An arginine on one of the target's helices stood out at this binding site, with an aspartate a turn away and a tryptophan and a tyrosine nearby. The target was a transcriptional regulator from Bacillaceae, possibly just one domain of it, and the binder was a 65-residue, three-helix minibinder. All structures and outcomes here were predicted by a model, and none was measured.

Target sequence: MHNELTARQQDVLNALKKYMKENDGEAPSYRELGQELNWKSSSTVCGYLNKLKEAGYVTWREGRPRTLKVVKRRKKREAQLV

Starting binder: SSDRFRRIQANPRLRRAHQRLLNYIDRRIDEAERRNPNQSEEERERRIQRIQDEAEDRFRRRYFS

The predicted pose of the binder on its target:
């Protein structure tokens, strides 16, 4: 099944990419990403990031907010060849 | 403090309720975009934020009153 992003999932991914482009590849914290999106809730930011992770668009090390990264190579289809 | 965030992550029932909240938000946003196809990007952002904030407030009142 091919995972299509919802509008809000896409908004989060775009904001993350923009932040990293503007900050020399540095990952935002959940709070900084929420501020970039103008969102009140860190739990909502995290919830959408988890959906992006499940869809193969982002990854991170648990408990380490600054390890958030966008999965490179533009296609997660390579991961599906397993 | 992010106590609410941690409680959601630690409790499977709350995590599932929060997932339902996000699905609800997505459906409401999709409906709003269909009803307002000519809105500006600024109007879109404001409308979506209102939808999201209201849904989050309702969730917070229900589970963290």
């Amino acid at each position: 099944m091919h995972n299509e992003l919802t509008a809000r999932q896409q908004d989060v991914l775009n904001a993350l990419k923009k932040y990293m482009k503007e900050n020399d590849g540095e990952a935002p914290s959940y709070r900084e990403l929420g501020q970039e999106l103008n969102w009140k809730s860190s739990s909502t930011v995290c919830g959408y990031l988890n959906k992006l992770k499940e869809a193969g668009y982002v990854t991170w090390r648990e408990g380490r907010p600054r390890t958030l990264k966008v999965v490179k190579r533009r296609k997660k289809r390579e991961a599906q060849l397993v | 403090s992010s106590d609410r965030f941690r409680r959601i992550q630690a409790n499977p029932r709350l995590r599932r309720a929060h997932q339902r909240l996000l699905n609800y938000i997505d459906r409401r946003i999709d409906e709003a975009e269909r009803r307002n196809p000519n809105q500006s990007e600024e109007e879109r952002e404001r409308r979506i934020q209102r939808i999201q904030d209201e849904a989050e407030d309702r969730f917070r009142r229900r589970y963290f009153s």

The first variant carried R44E in binder helix 3, where the arginine formed a salt bridge with target D11 and lay close to the like charge of target R8. It ranked far lower than the start, with no reliable binding pose. Placing an acid beside D11 probably turned attraction into repulsion.

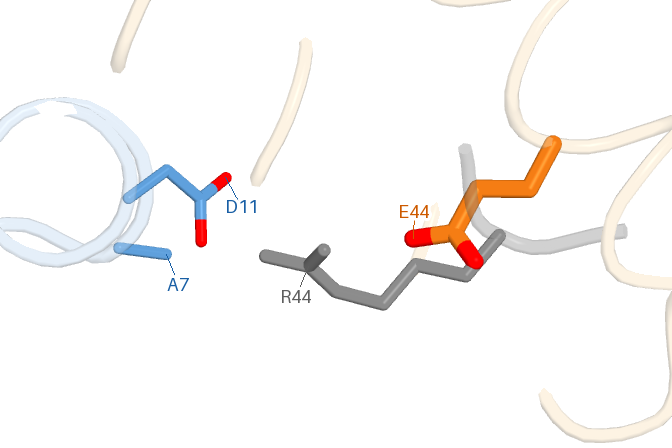
R44E beside target A7 and D11, with the old side chain in gray, the new one in orange and target residues in blue. In every panel, a dashed line is a polar contact in that particular model; the discussion ignores those that don't recur across predictions.

R44P replaced the same partner of target D11 with proline. This also ranked far lower, and the binder could not be placed with confidence. Proline cannot make the salt bridge and may have distorted the helix too.

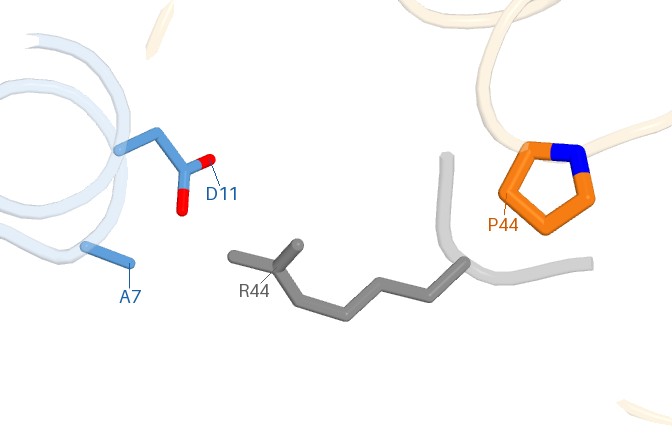
R44P near target A7 and D11.

E56D shortened a helix 3 glutamate that hydrogen-bonded to target S41 and T44 and rested against T44. The variant fell far down the ranking, its pose uncertain. In this background, the shorter acid may have had trouble reaching those hydroxyls.

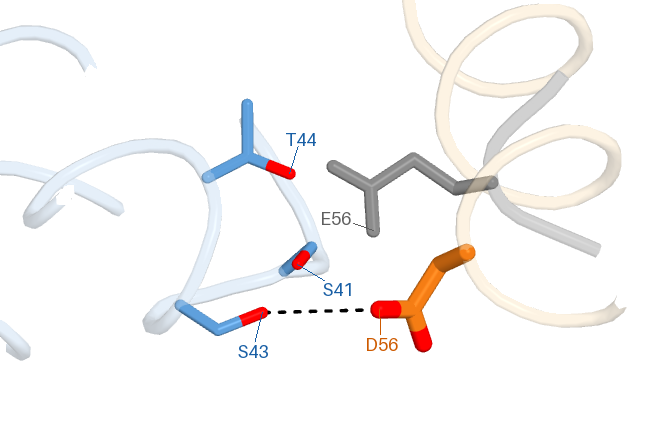
E56D with target S41, S43 and T44.

In helix 2, D26N altered an aspartate that lay against target T6 and Y48 and hydrogen-bonded to both. It ranked far below the start and gave no dependable complex. Asparagine is almost the same size, which suggested that the carboxylate's charge or its paired acceptor oxygens mattered.

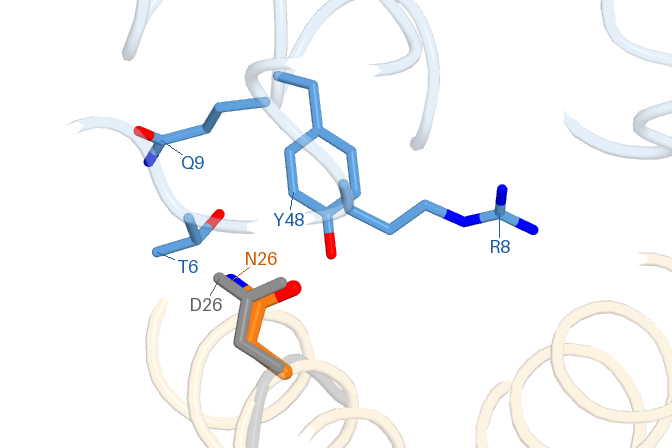
D26N laid onto the earlier design's pose, among target T6, R8, Q9 and Y48.

F5Y and N23E came together. Binder F5, in helix 1, sat against target Y30, S43 and C46, while N23, in helix 2, hydrogen-bonded to target K51. The pair ranked higher and became the current lead. Y5 now covered target S43, C46 and G47, E23 only grazed K51, and binder H18 lost its contact with S43. The ring may have found a better seat, or the acid may have suited the nearby lysine, but neither substitution was tested alone.

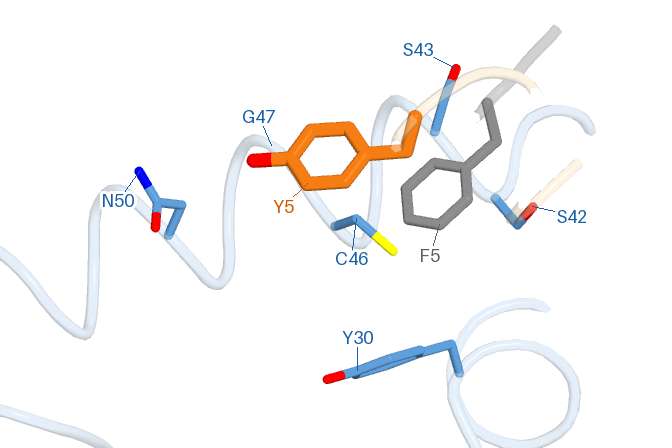
F5Y with target Y30, S43, C46 and G47 among its neighbors.

The next variant combined R44L and D53W in helix 3. Binder R44 paired with target D11, and binder D53 leaned on target K40 in another salt bridge. The result ranked far lower than the current lead, without a credible pose. Trading both charge pairs for hydrophobic side chains was probably costly, though the blame could not be divided.

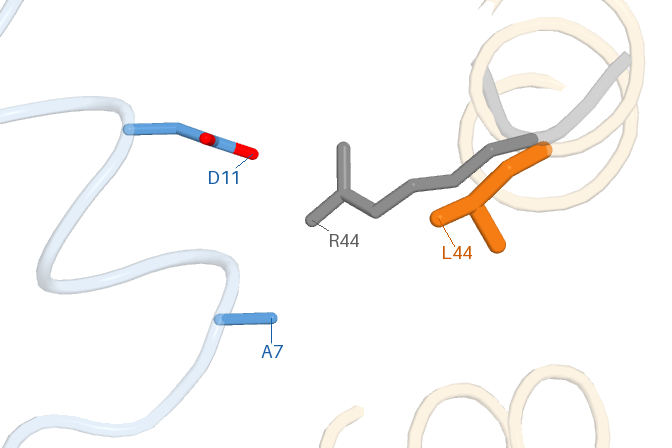
R44L superimposed on the earlier design's pose, near target A7 and D11.

D26Y put an aromatic ring in place of the aspartate bonded to target T6 and Y48. It ranked far lower, and no clear binding mode emerged. Tyrosine lacks the carboxylate and was probably too bulky for this polar spot.

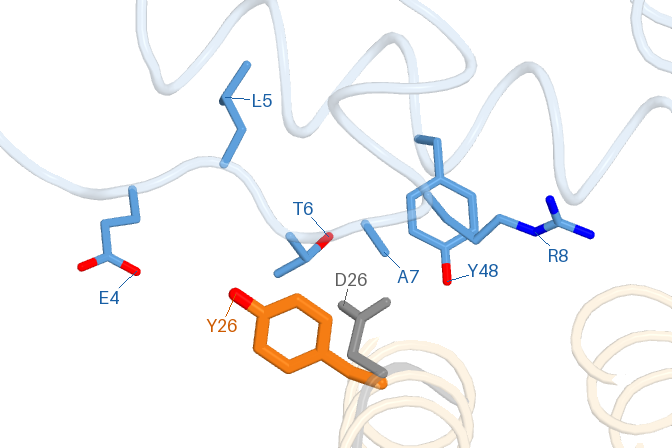
D26Y laid onto the earlier design's pose, with target residues including T6, R8 and Y48.

I48A trimmed a helix 3 isoleucine that pressed against target R8. This variant ranked higher and was carried forward. A48 hardly reached R8, but binder D26 gained a hydrogen bond to target Q9, and binder D30 gained one to the backbone of target A7. Binder R44 also came near R8 again. Removing bulk may have let helix 2 settle closer, outweighing that meeting of like charges.

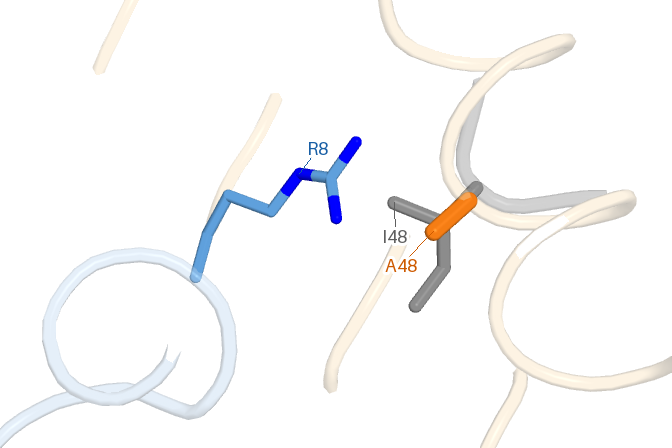
I48A next to target R8.

D26H changed the aspartate that now hydrogen-bonded to target T6, Q9 and Y48. It ranked lower than the current lead. H26 still touched T6 but made none of those bonds. The bond from binder D30 to target A7 and the salt bridge from binder R44 to target D11 also disappeared, although binder Q49 gained a hydrogen bond to target W39. Histidine apparently could not stand in for a compact, charged acceptor.

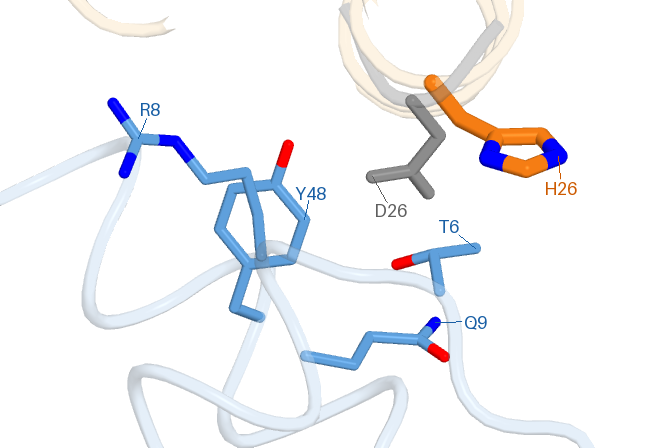
D26H among target T6, R8, Q9 and Y48.

L22W enlarged a helix 2 leucine lying across target G47, Y48 and K51. The ranking dropped sharply, and the binder's placement became unreliable. A glycine leaves a shallow hollow on a helix, and this one probably had room for leucine but not for an indole ring.

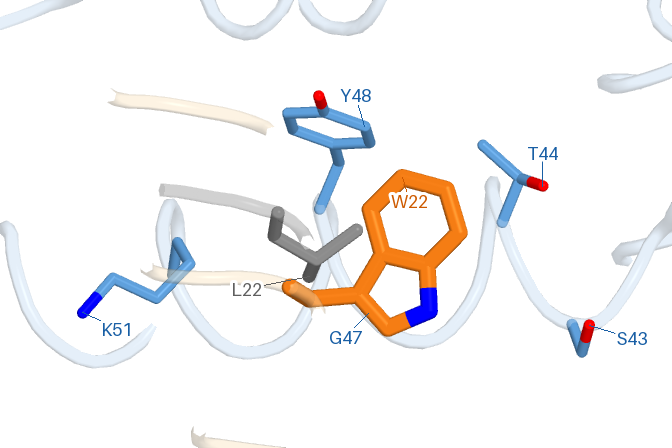
L22W facing target G47, Y48 and K51, with S43 and T44 nearby.

Q52V replaced a helix 3 glutamine that hydrogen-bonded to target R8 and rested on target W39. It ranked far lower, with no trustworthy pose. Valine has neither the reach nor the amide, so it likely could not serve both partners.

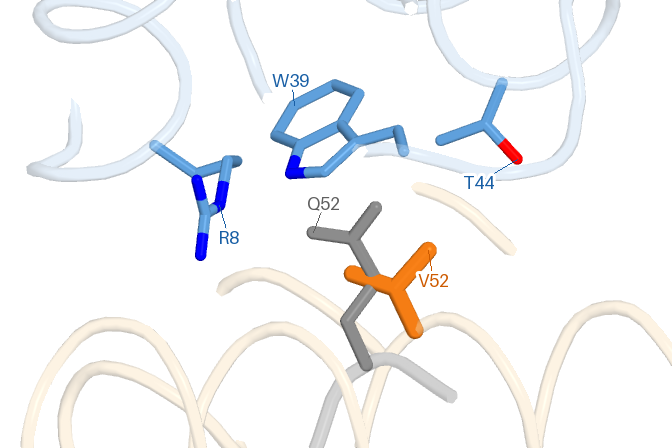
Q52V with target R8, W39 and T44.

I29Q made a polar residue of the helix 2 isoleucine that flanked target R8. The ranking was essentially unchanged, and the current lead stayed. Q29 still lay against R8, and the backbone of binder L22 gained a hydrogen bond to target Y48. Meanwhile the hydrogen bonds to target Q9 and A7 and the salt bridge to target D11 were lost, suggesting that these were not indispensable in every setting.

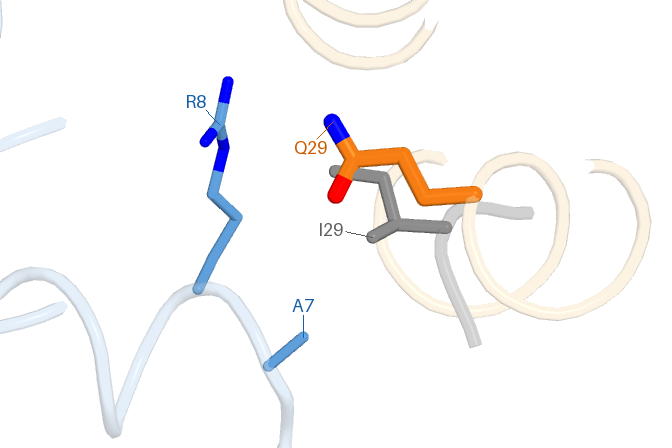
I29Q beside target A7 and R8.

D3P changed an aspartate at the start of helix 1 that had no consistent contact with the target. It ranked higher and became the current lead. P3 only brushed target Y30, while neighboring binder S2 gained contact with target S42. Proline is often comfortable in a helix's first turn, and it may have steadied this end of the binder.

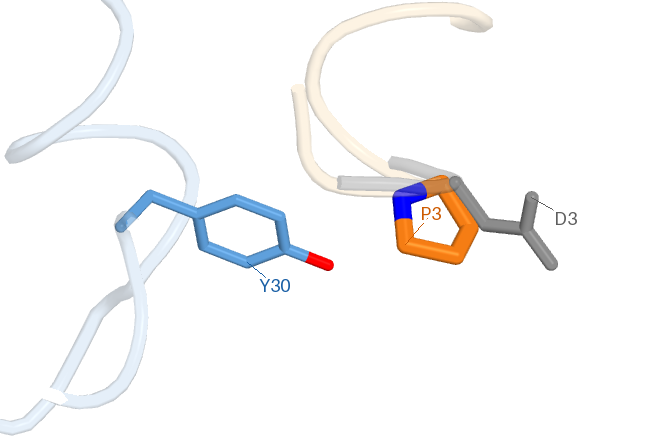
D3P near target Y30.

I8K and A48D were made together, at a helix 1 residue that skimmed target S43 and a helix 3 residue that skimmed target R8. The combination ranked lower. Binder K8 found no lasting partner, and D48 remained at the fringe of the arginine without forming a salt bridge. Binder S2 lost target Y30 and S42, and binder Y5 lost target G47. A loosened helix 1 was a plausible cause, but either substitution could have contributed.

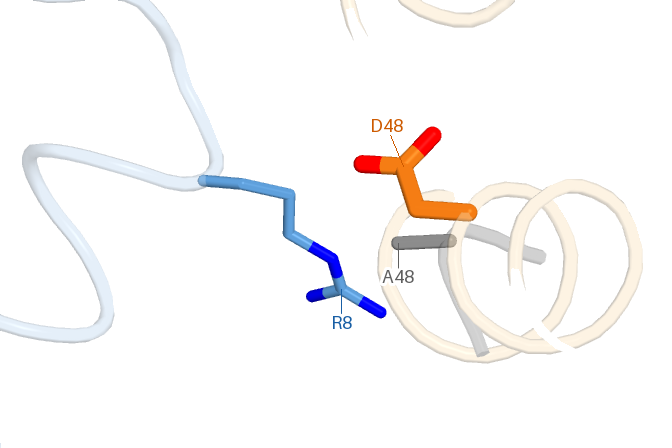
A48D next to target R8.

Another variant paired R4L with E56D. Binder R4, in helix 1, rested on target S43, and E56 touched and hydrogen-bonded to target T44. It ranked about level with the current lead and was not kept. L4 held the S43 contact, and D56 kept the hydrogen bond. E56D alone had been very damaging in the starting design, so its cost seemed to depend on the surrounding sequence. The contacts did not reveal whether R4L or the earlier substitutions made the difference.

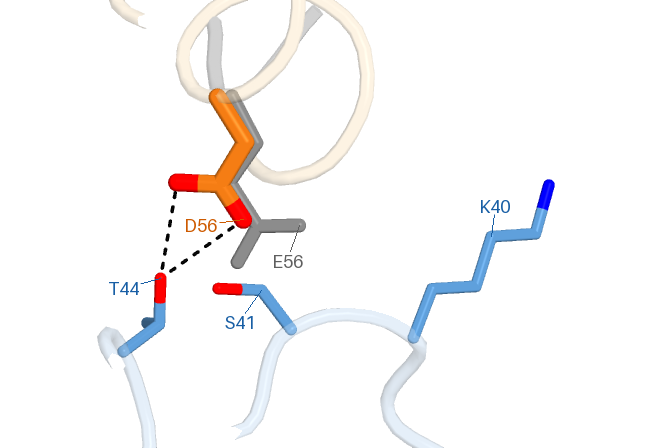
E56D with target K40, S41 and T44.

S1K and D26R changed the binder's terminal serine, in faint contact with target Y30 and C46, and the aspartate bonded to target T6, Q9 and Y48. This variant ranked far lower and had no convincing pose. Given the other results at position 26, the long, positive arginine was the likelier cause, although S1K was not tested separately.

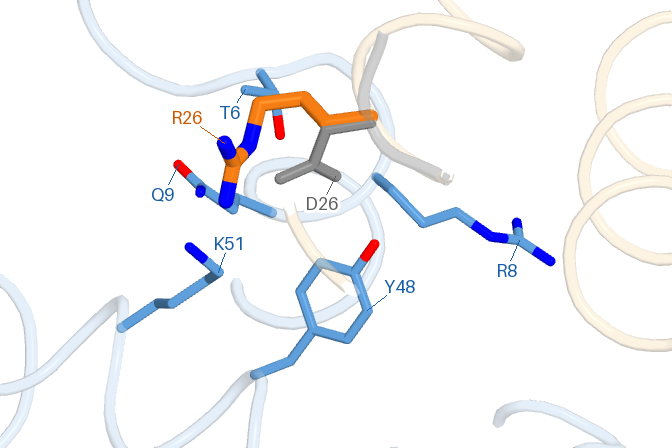
D26R laid onto the earlier design's pose, among target T6, R8, Q9, Y48 and K51.

S2D placed an acid in the binder's N-terminal loop, where serine lay against target Y30 and S42. It ranked about the same, leaving the current lead in place. D2 kept both contacts and added a backbone hydrogen bond to Y30. Both small polar side chains seemed to fit, and the extra bond brought no evident benefit.

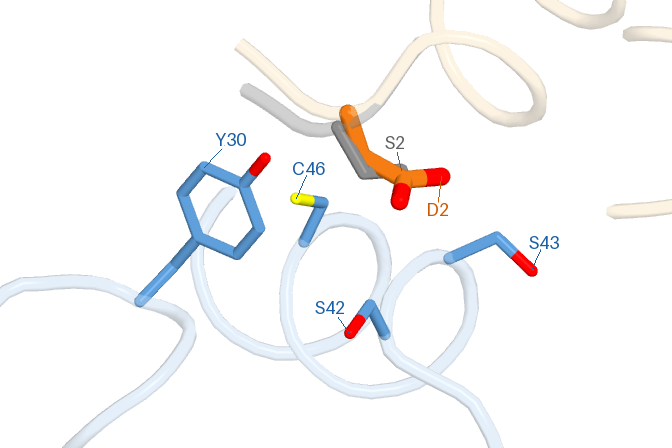
S2D with target Y30, S42, S43 and C46.

The best design overall carried D3P, F5Y, N23E and I48A. It ranked far higher than the start, and its interface was predicted with confidence.

Best design: SSPRYRRIQANPRLRRAHQRLLEYIDRRIDEAERRNPNQSEEERERRAQRIQDEAEDRFRRRYFS

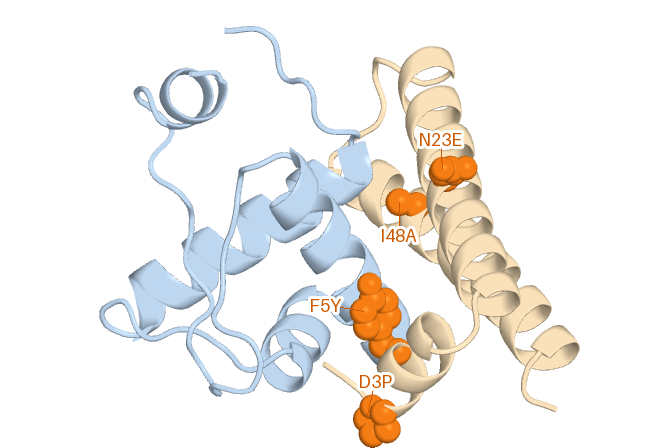
The whole final complex, with the target in pale blue, the binder in pale orange and the side chains that differ from the start as orange spheres.

Against this target, the predictions most clearly favored aspartate at binder position 26, hydrogen-bonding to target T6, Q9 and Y48. They also favored a medium-sized hydrophobic residue, L22, over target G47, and a glutamine at 52 that could reach both target R8 and W39. Complementary charges surrounded these in the best design, with binder R44 at target D11, binder E45 at target R8 and binder D53 at target K40, though E45 was never varied and D53 never alone. An acid at binder position 56 served target T44, with glutamate the safer length.

The predictions further preferred a small alanine at binder position 48 and proline at the start of helix 1, along with Y5 and E23 as a pair. Binder positions 2 and 29 tolerated the polar alternatives tried. The changes they argued against were replacing the carboxylate at 26, putting a large ring at 22, shortening 52 to a nonpolar side chain and giving up the arginine at 44.